# Mutating a nanobody around a leucine on TsaE

A leucine sits in a loop on TsaE, flanked by a glycine and a run of alanines, with charged residues on the strands nearby. This tRNA threonylcarbamoyladenosine biosynthesis protein, from the Terrabacteria group, is the target of a 115-residue nanobody.

Target sequence: MKRSLEIICASPAETARVGATLADWLRDGDVVLLHGDLGAGKTTLAKGIAAALQVDGVVSSPSFALVNEYETGLAAAATRLLHLDLFRLAGDDDLASIGFDELAAATDAVALIEWPERANAMLPDRYVLIELSIVGSHQRQLRITPVPADDGWATRIEDLFARFDPSSTQRP

Starting nanobody: QVQLVESGGALVQPGGSLRLSCAASGFTSPISKARWYRQAPGKEREWVAGMFLKTGKISYEDSVKGRFTISRDDARNTVYLQMNSLKPEDTAVYYCNVYAGRKYWGQGTQVTVSS

Predicted complex (target, then binder):
Amino acid sequence: MKRSLEIICASPAETARVGATLADWLRDGDVVLLHGDLGAGKTTLAKGIAAALQVDGVVSSPSFALVNEYETGLAAAATRLLHLDLFRLAGDDDLASIGFDELAAATDAVALIEWPERANAMLPDRYVLIELSIVGSHQRQLRITPVPADDGWATRIEDLFARFDPSSTQRP
Amino acid sequence: QVQLVESGGALVQPGGSLRLSCAASGFTSPISKARWYRQAPGKEREWVAGMFLKTGKISYEDSVKGRFTISRDDARNTVYLQMNSLKPEDTAVYYCNVYAGRKYWGQGTQVTVSS
Repeated sequence: MKRSLEIICASPAETARVGATLADWLRDGDVVLLHGDLGAGKTTLAKGIAAALQVDGVVSSPSFALVNEYETGLAAAATRLLHLDLFRLAGDDDLASIGFDELAAATDAVALIEWPERANAMLPDRYVLIELSIVGSHQRQLRITPVPADDGWATRIEDLFARFDPSSTQRP
Repeated sequence: QVQLVESGGALVQPGGSLRLSCAASGFTSPISKARWYRQAPGKEREWVAGMFLKTGKISYEDSVKGRFTISRDDARNTVYLQMNSLKPEDTAVYYCNVYAGRKYWGQGTQVTVSS
């Protein structure tokens, strides 16, 4: 059974607000998969999450380094933020060399994984999949799918977004 | 062996003061941040105050700003929470939380503010 939420964002600011809303809910051990083509807004969404977790400094895709680790703010529920970009990985041996199993299973961090299809067989059992699509010159569609769908995890995310309006401007 | 021990919780009257201590021992990794949380009966545990130990940056939850002060004594490896102008709504078990390569929790100390 598929239980997905769809949100249309008209700007990078709206995409970042989706990330910030999700971050209010994220806890240590949670994994977020960011799937989408180049320019679809994965890093913008990651910046929204990071800002809500009070990460200091610039959040960027970890390109060649494959993994960036950030300390979160004093009020944030998550202890650390791990941002993985698997775009450059060629296979399972590369995933093992960076310790992917340990990073994705970290109990003291939230993990954001860009290009998660490069790690399909090694993905954890529980995650939130966010699929980003370009649907207009400034419009992006975000499809949020909690996995597994019949878990209390899925209900919590649905409740979180039940009254969400990405066009509503609230001060950060 | 790693230990976090909170102490200093007591029964006090409204308007009173307490100082909580969180004594850290047995850590092999440096503590990078220290935080105080509290949990009132029937409520979720909530963040109260925190400190980044390398920079000294401090932050407080809004309801305690101006009344509570977090501080540290590096020689004793101890973090403090000075609580002034205490109110009945400050009644809770107070917990120390630190991050030092991983997160650790203390066992908690009871603070009761009552006439």

All structures and binding effects here are computed rather than measured, and may be mistaken. Numbering runs sequentially along each chain.

The leucine is the target's L74, and the nanobody starts with K33, R35, W47 and F52 against it. Each variant is compared with its parent sequence, the best design up to that point.

## G101R/K103S

This CDR3 pair is expected to enhance affinity. K103 had a salt bridge with the target's D28, whereas S103 hydrogen-bonds to T79. G101 only grazed D108, and R101 finds no lasting partner. Elsewhere the nanobody's R35 and Y37 gain contacts along the target loop, while K33 and R35 give up others. Neither mutation can be credited alone, and both enter the parent sequence.

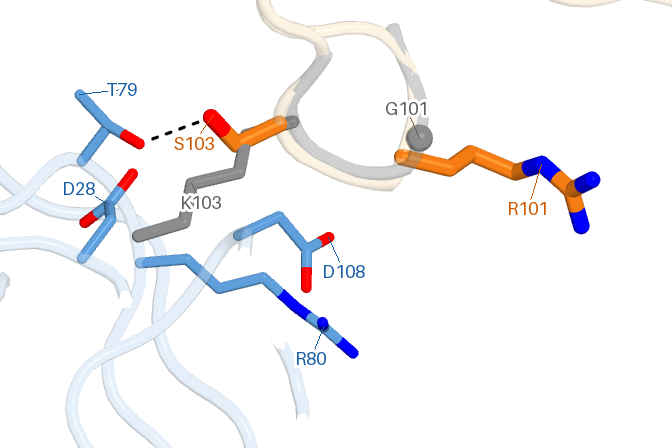
G101R/K103S near the target's D28, T79, R80 and D108, with old side chains gray, new ones orange and target residues blue. Here and below, any dashes link polar atoms that lie close in one sampled model; the text goes by what most predictions agree on, which may be fewer bonds.

## M51D

Predicted binding is weaker with M51D. The CDR2 methionine only brushes the target's L74, and the aspartate variant cannot be placed reliably. So marginal a contact does little to explain the result.

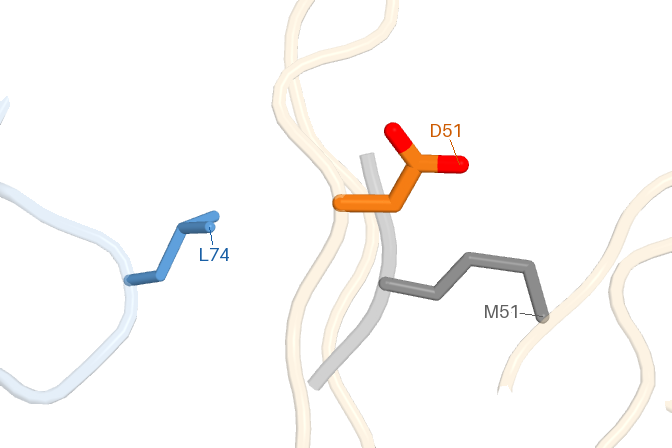
M51D beside the target's L74.

## M51D/K57E

Combining M51D with K57E is predicted to be deleterious. Both original CDR2 residues lie at the fringe of the target's L74, and no dependable complex emerges with the acidic pair. The effect of K57E itself is unknown.

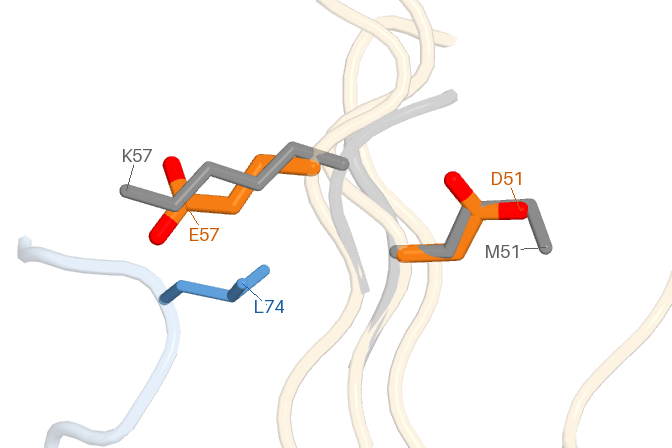
M51D/K57E laid onto the parent's pose near the target's L74.

## S32G/R102V

S32G/R102V is expected to reduce affinity. S32, in CDR1, makes only glancing contact with the target's E71, but R102, in CDR3, has a salt bridge to D108 despite the like-charged R80 nearby. Valine cannot keep that bridge, a plausible cost, though the variant's pose is uncertain and the glycine may also contribute.

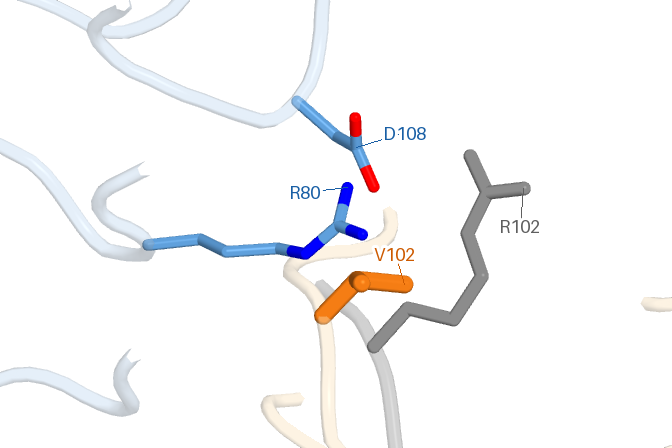
R102V laid onto the parent's pose beside the target's R80 and D108.

## F52D

Predicted binding is much stronger with F52D. Both phenylalanine and aspartate pack against the target's L74 from CDR2, so the visible changes are in CDR1. S32 gains a hydrogen bond to E71, K33 settles against G73, and a bond to the T72 backbone passes from K33 to R35.

Aspartate is an unlikely partner for leucine, but removing the bulky ring may let its neighbors seat better. F52D joins the parent sequence.

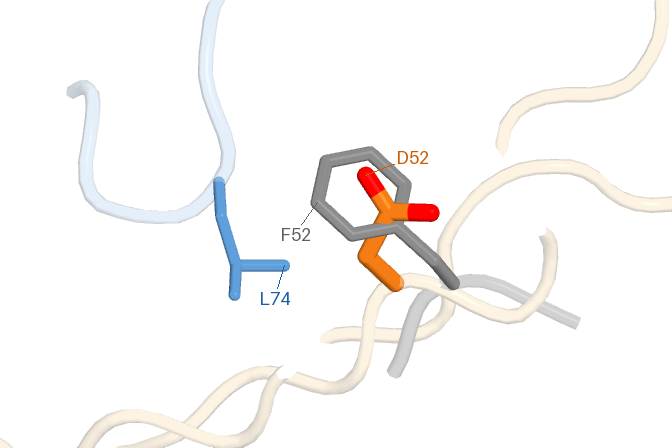
F52D against the target's L74.

## S103D

S103D is predicted to be strongly deleterious. Serine's hydrogen bond to the target's T79 gives way to a model with no trustworthy placement. A branched carboxylate may fit poorly where the small hydroxyl sat, and the acidic D28 nearby could add repulsion.

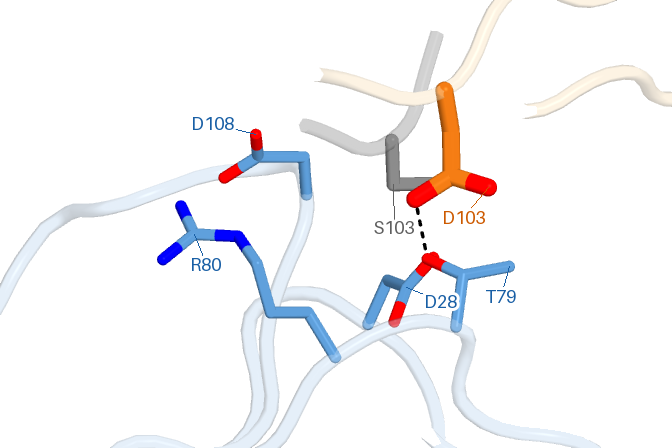
S103D among the target's D28, T79, R80 and D108.

## S32R

Arginine at position 32 is expected to reduce affinity. It turns serine's hydrogen bond with the target's E71 into a salt bridge, which looks attractive locally. However, framework residue E44 loses its salt bridge to the target's R156, and R45 and E46 let go of R27. Accommodating the long side chain may disturb the far edge of the interface.

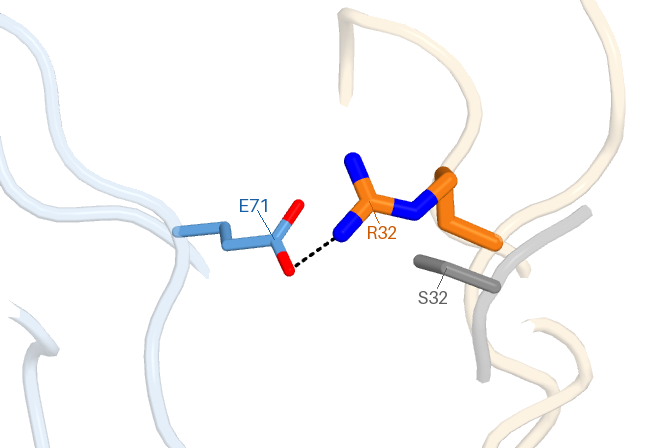
S32R beside the target's E71.

## R101W

With R101W, predicted binding is weaker. Neither side chain at this CDR3 position engages the target consistently, so the contacts offer no explanation.

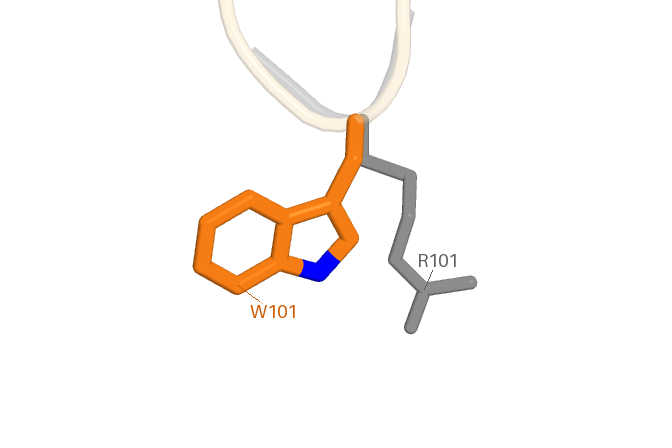
R101W, with no target residue close enough to be drawn.

## K33A/A34D

A large drop in affinity is expected for K33A/A34D. In the parent, K33 forms a salt bridge with the target's E71 and lies along G73 and L74, while A34 just reaches L74. Neither replacement holds a contact. The nanobody shifts, losing R35's bond to T72, E46's bridge to R27 and Y99's packing on R80. Removing the lysine is a likely cause, but the aspartate could also be disruptive.

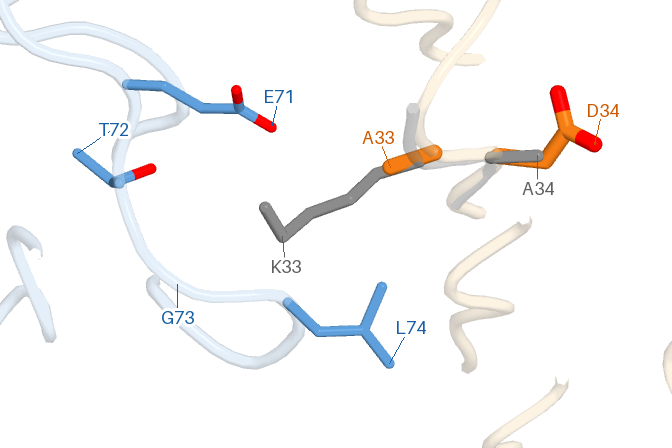
K33A/A34D by the target's E71, T72, G73 and L74.

## S32H/K33Y

This CDR1 pair is predicted to be deleterious. H32 keeps serine's hydrogen bond to the target's E71 and adds packing. Y33 covers E71, G73 and L74 but cannot reproduce lysine's salt bridge. R35 also loses its bonds to T72, and E46 its bridge to R27, suggesting that extra aromatic surface does not repay the lost polar contacts.

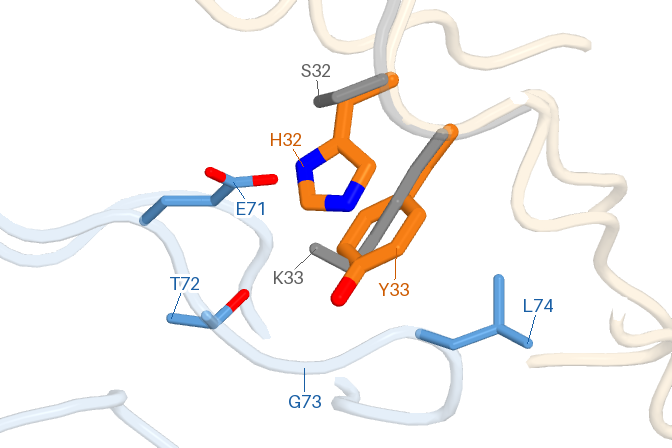
S32H/K33Y by the target's E71, T72, G73 and L74.

## R35H

Predicted binding is far weaker for R35H. From CDR1, the arginine hydrogen-bonds to the target's T72, including its backbone, and packs against L74 and T79. The histidine variant has no well-defined pose, perhaps because a short ring cannot span these partners.

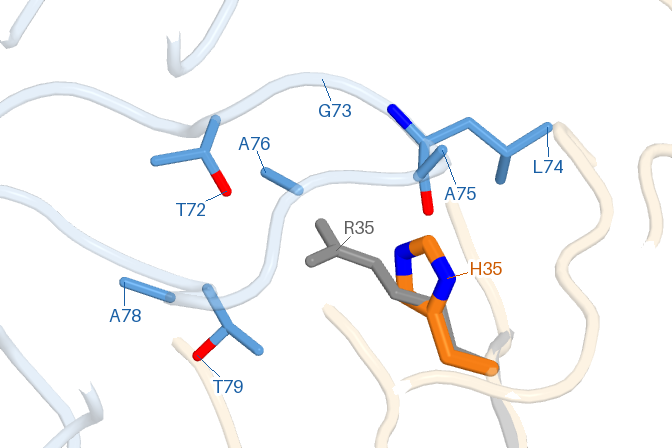
R35H laid onto the parent's pose along the target's T72 to A76, A78 and T79.

## G50A

G50A is expected to reduce affinity sharply. The CDR2 glycine scarcely meets the target's L74, and alanine packs against it. Yet W47 loses its hydrogen bond to the L74 backbone, Y37 leaves A77, and E46 parts from R27. The added methyl group probably takes up room the leucine needs.

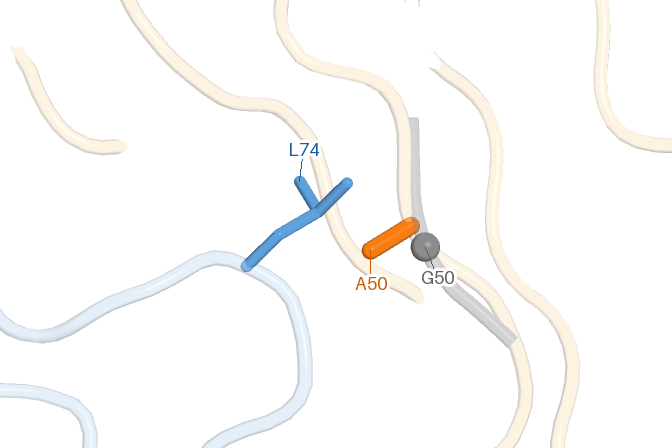
G50A against the target's L74.

## R102L

Leucine at position 102 is predicted to be strongly deleterious. It removes the like-charge pairing with the target's R80 but also the salt bridge to D108, leaving only faint contact with E69 and R80. The Y37 contact with A77 and the E46 bridge to R27 go too. Arginine's bridge appears worth the nearby repulsion.

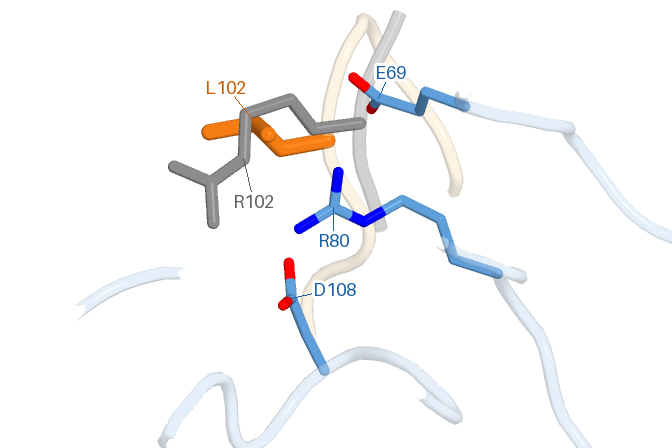
R102L near the target's E69, R80 and D108.

## S103N

Much weaker binding is predicted for S103N. Serine hydrogen-bonds to the target's T79, while the asparagine variant cannot be positioned with confidence. Asparagine is neutral, so the trouble it shares with aspartate may be shape more than charge.

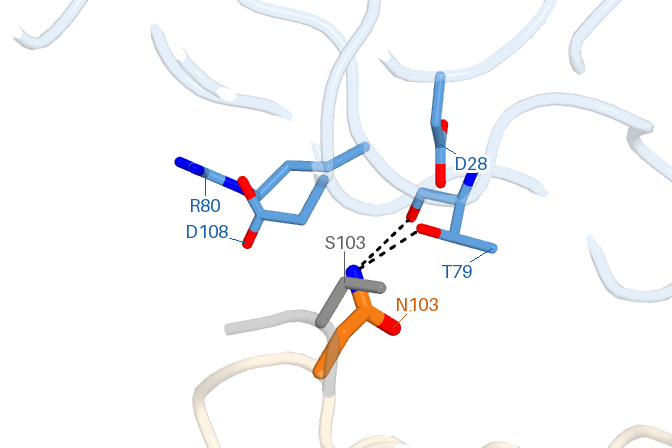
S103N among the target's D28, T79, R80 and D108.

## M51D on the F52D background

Here M51D is expected to enhance affinity. Aspartate, like methionine, hardly contacts the target's L74, but the nanobody's K33 regains its hydrogen bond to the T72 backbone, suggesting an indirect effect. The same mutation was predicted to be deleterious beside F52, so its value seems to depend on its neighbor. It is carried into the parent sequence.

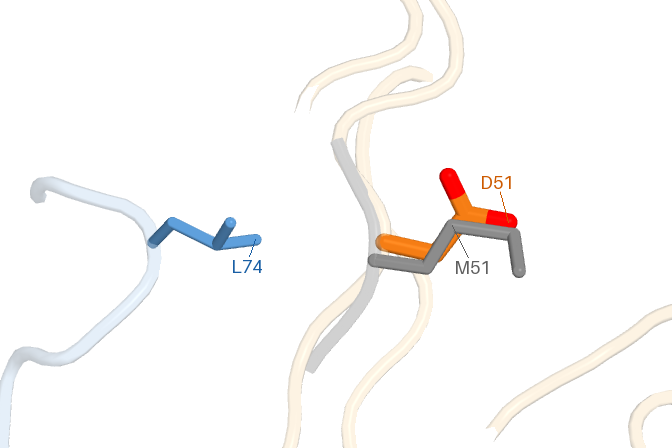
M51D near the target's L74.

## S103N on the M51D/F52D background

S103N is again predicted to be strongly deleterious. The serine it replaces still bonds to the target's T79, and the variant again lacks a credible pose. The change in CDR2 does not seem to ease the constraint here.

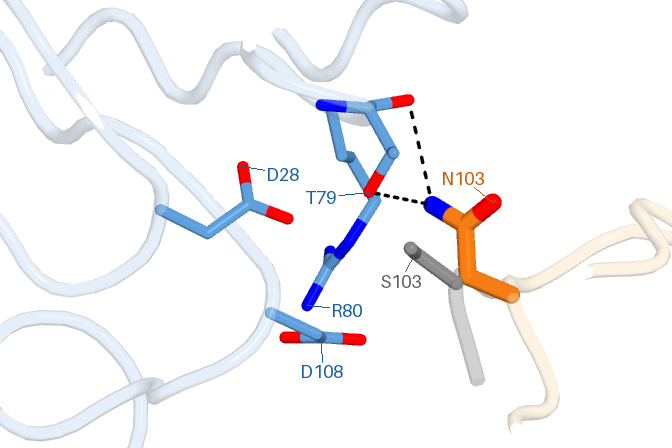
S103N near the target's D28, T79, R80 and D108.

## K33Y

On its own, K33Y gives far weaker predicted binding. Tyrosine keeps the packing on the target's G73 and L74 and the bond to the T72 backbone, but only rests against E71, where lysine formed a salt bridge. S32 loses its bond to E71, and R35 its bond to the T72 backbone. Lysine's charge and slender shape probably both matter.

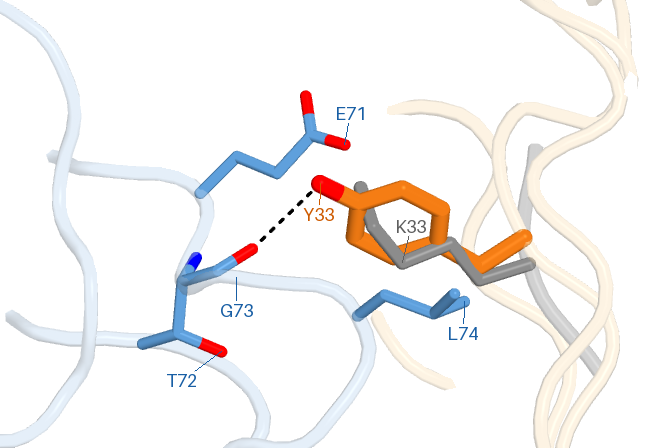
K33Y by the target's E71, T72, G73 and L74.

## R35V

R35V is expected to reduce affinity greatly. The arginine now hydrogen-bonds to the backbone of the target's T72, G73 and L74 and packs on T79. Valine's side chain can donate no hydrogen bonds, and no reliable complex is found. As with histidine, reach is probably lacking too.

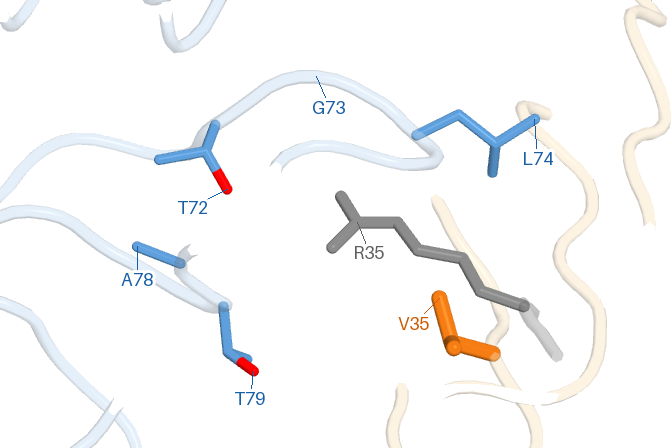
R35V laid onto the parent's pose near the target's T72, G73, L74, A78 and T79.

## The resulting design

The best design carries M51D/F52D/G101R/K103S. Its predicted binding is far stronger than the starting nanobody's, with a confidently modelled interface.

Final sequence: QVQLVESGGALVQPGGSLRLSCAASGFTSPISKARWYRQAPGKEREWVAGDDLKTGKISYEDSVKGRFTISRDDARNTVYLQMNSLKPEDTAVYYCNVYARRSYWGQGTQVTVSS

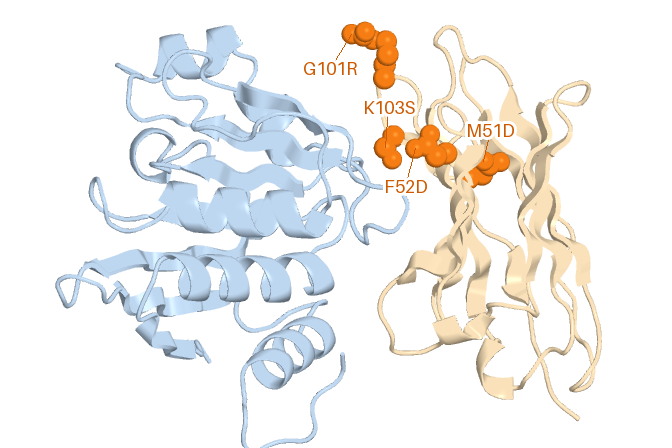
The whole final complex, with the target pale blue, the nanobody pale orange and side chains that differ from the start as orange spheres.

## What TsaE wants from a binder

The predictions favor a binder that grips the backbone of the loop around the target's L74 while leaving the leucine room. On the nanobody, that means a long hydrogen-bond donor at R35, a slender positive side chain at K33 to pair with E71, and a small polar S32. Glycine is preferred at 50 and aspartate over phenylalanine at 52, with aspartate at 51 favored only alongside D52.

In CDR3, the models favor R102 for the target's D108 and a small hydroxyl at S103 for T79. Framework residues complete the interface, though none is mutated here: Y37 and W47 hold the loop, W105 meets D28 and T79, and E44 and R45 reach R156 and R27.

The predictions argue against added bulk at 32 or 50, tyrosine at 33, short side chains at 35, hydrophobic replacements at 102, and aspartate or asparagine at 103. A new local contact is no guarantee of better predicted binding when others are lost across the interface.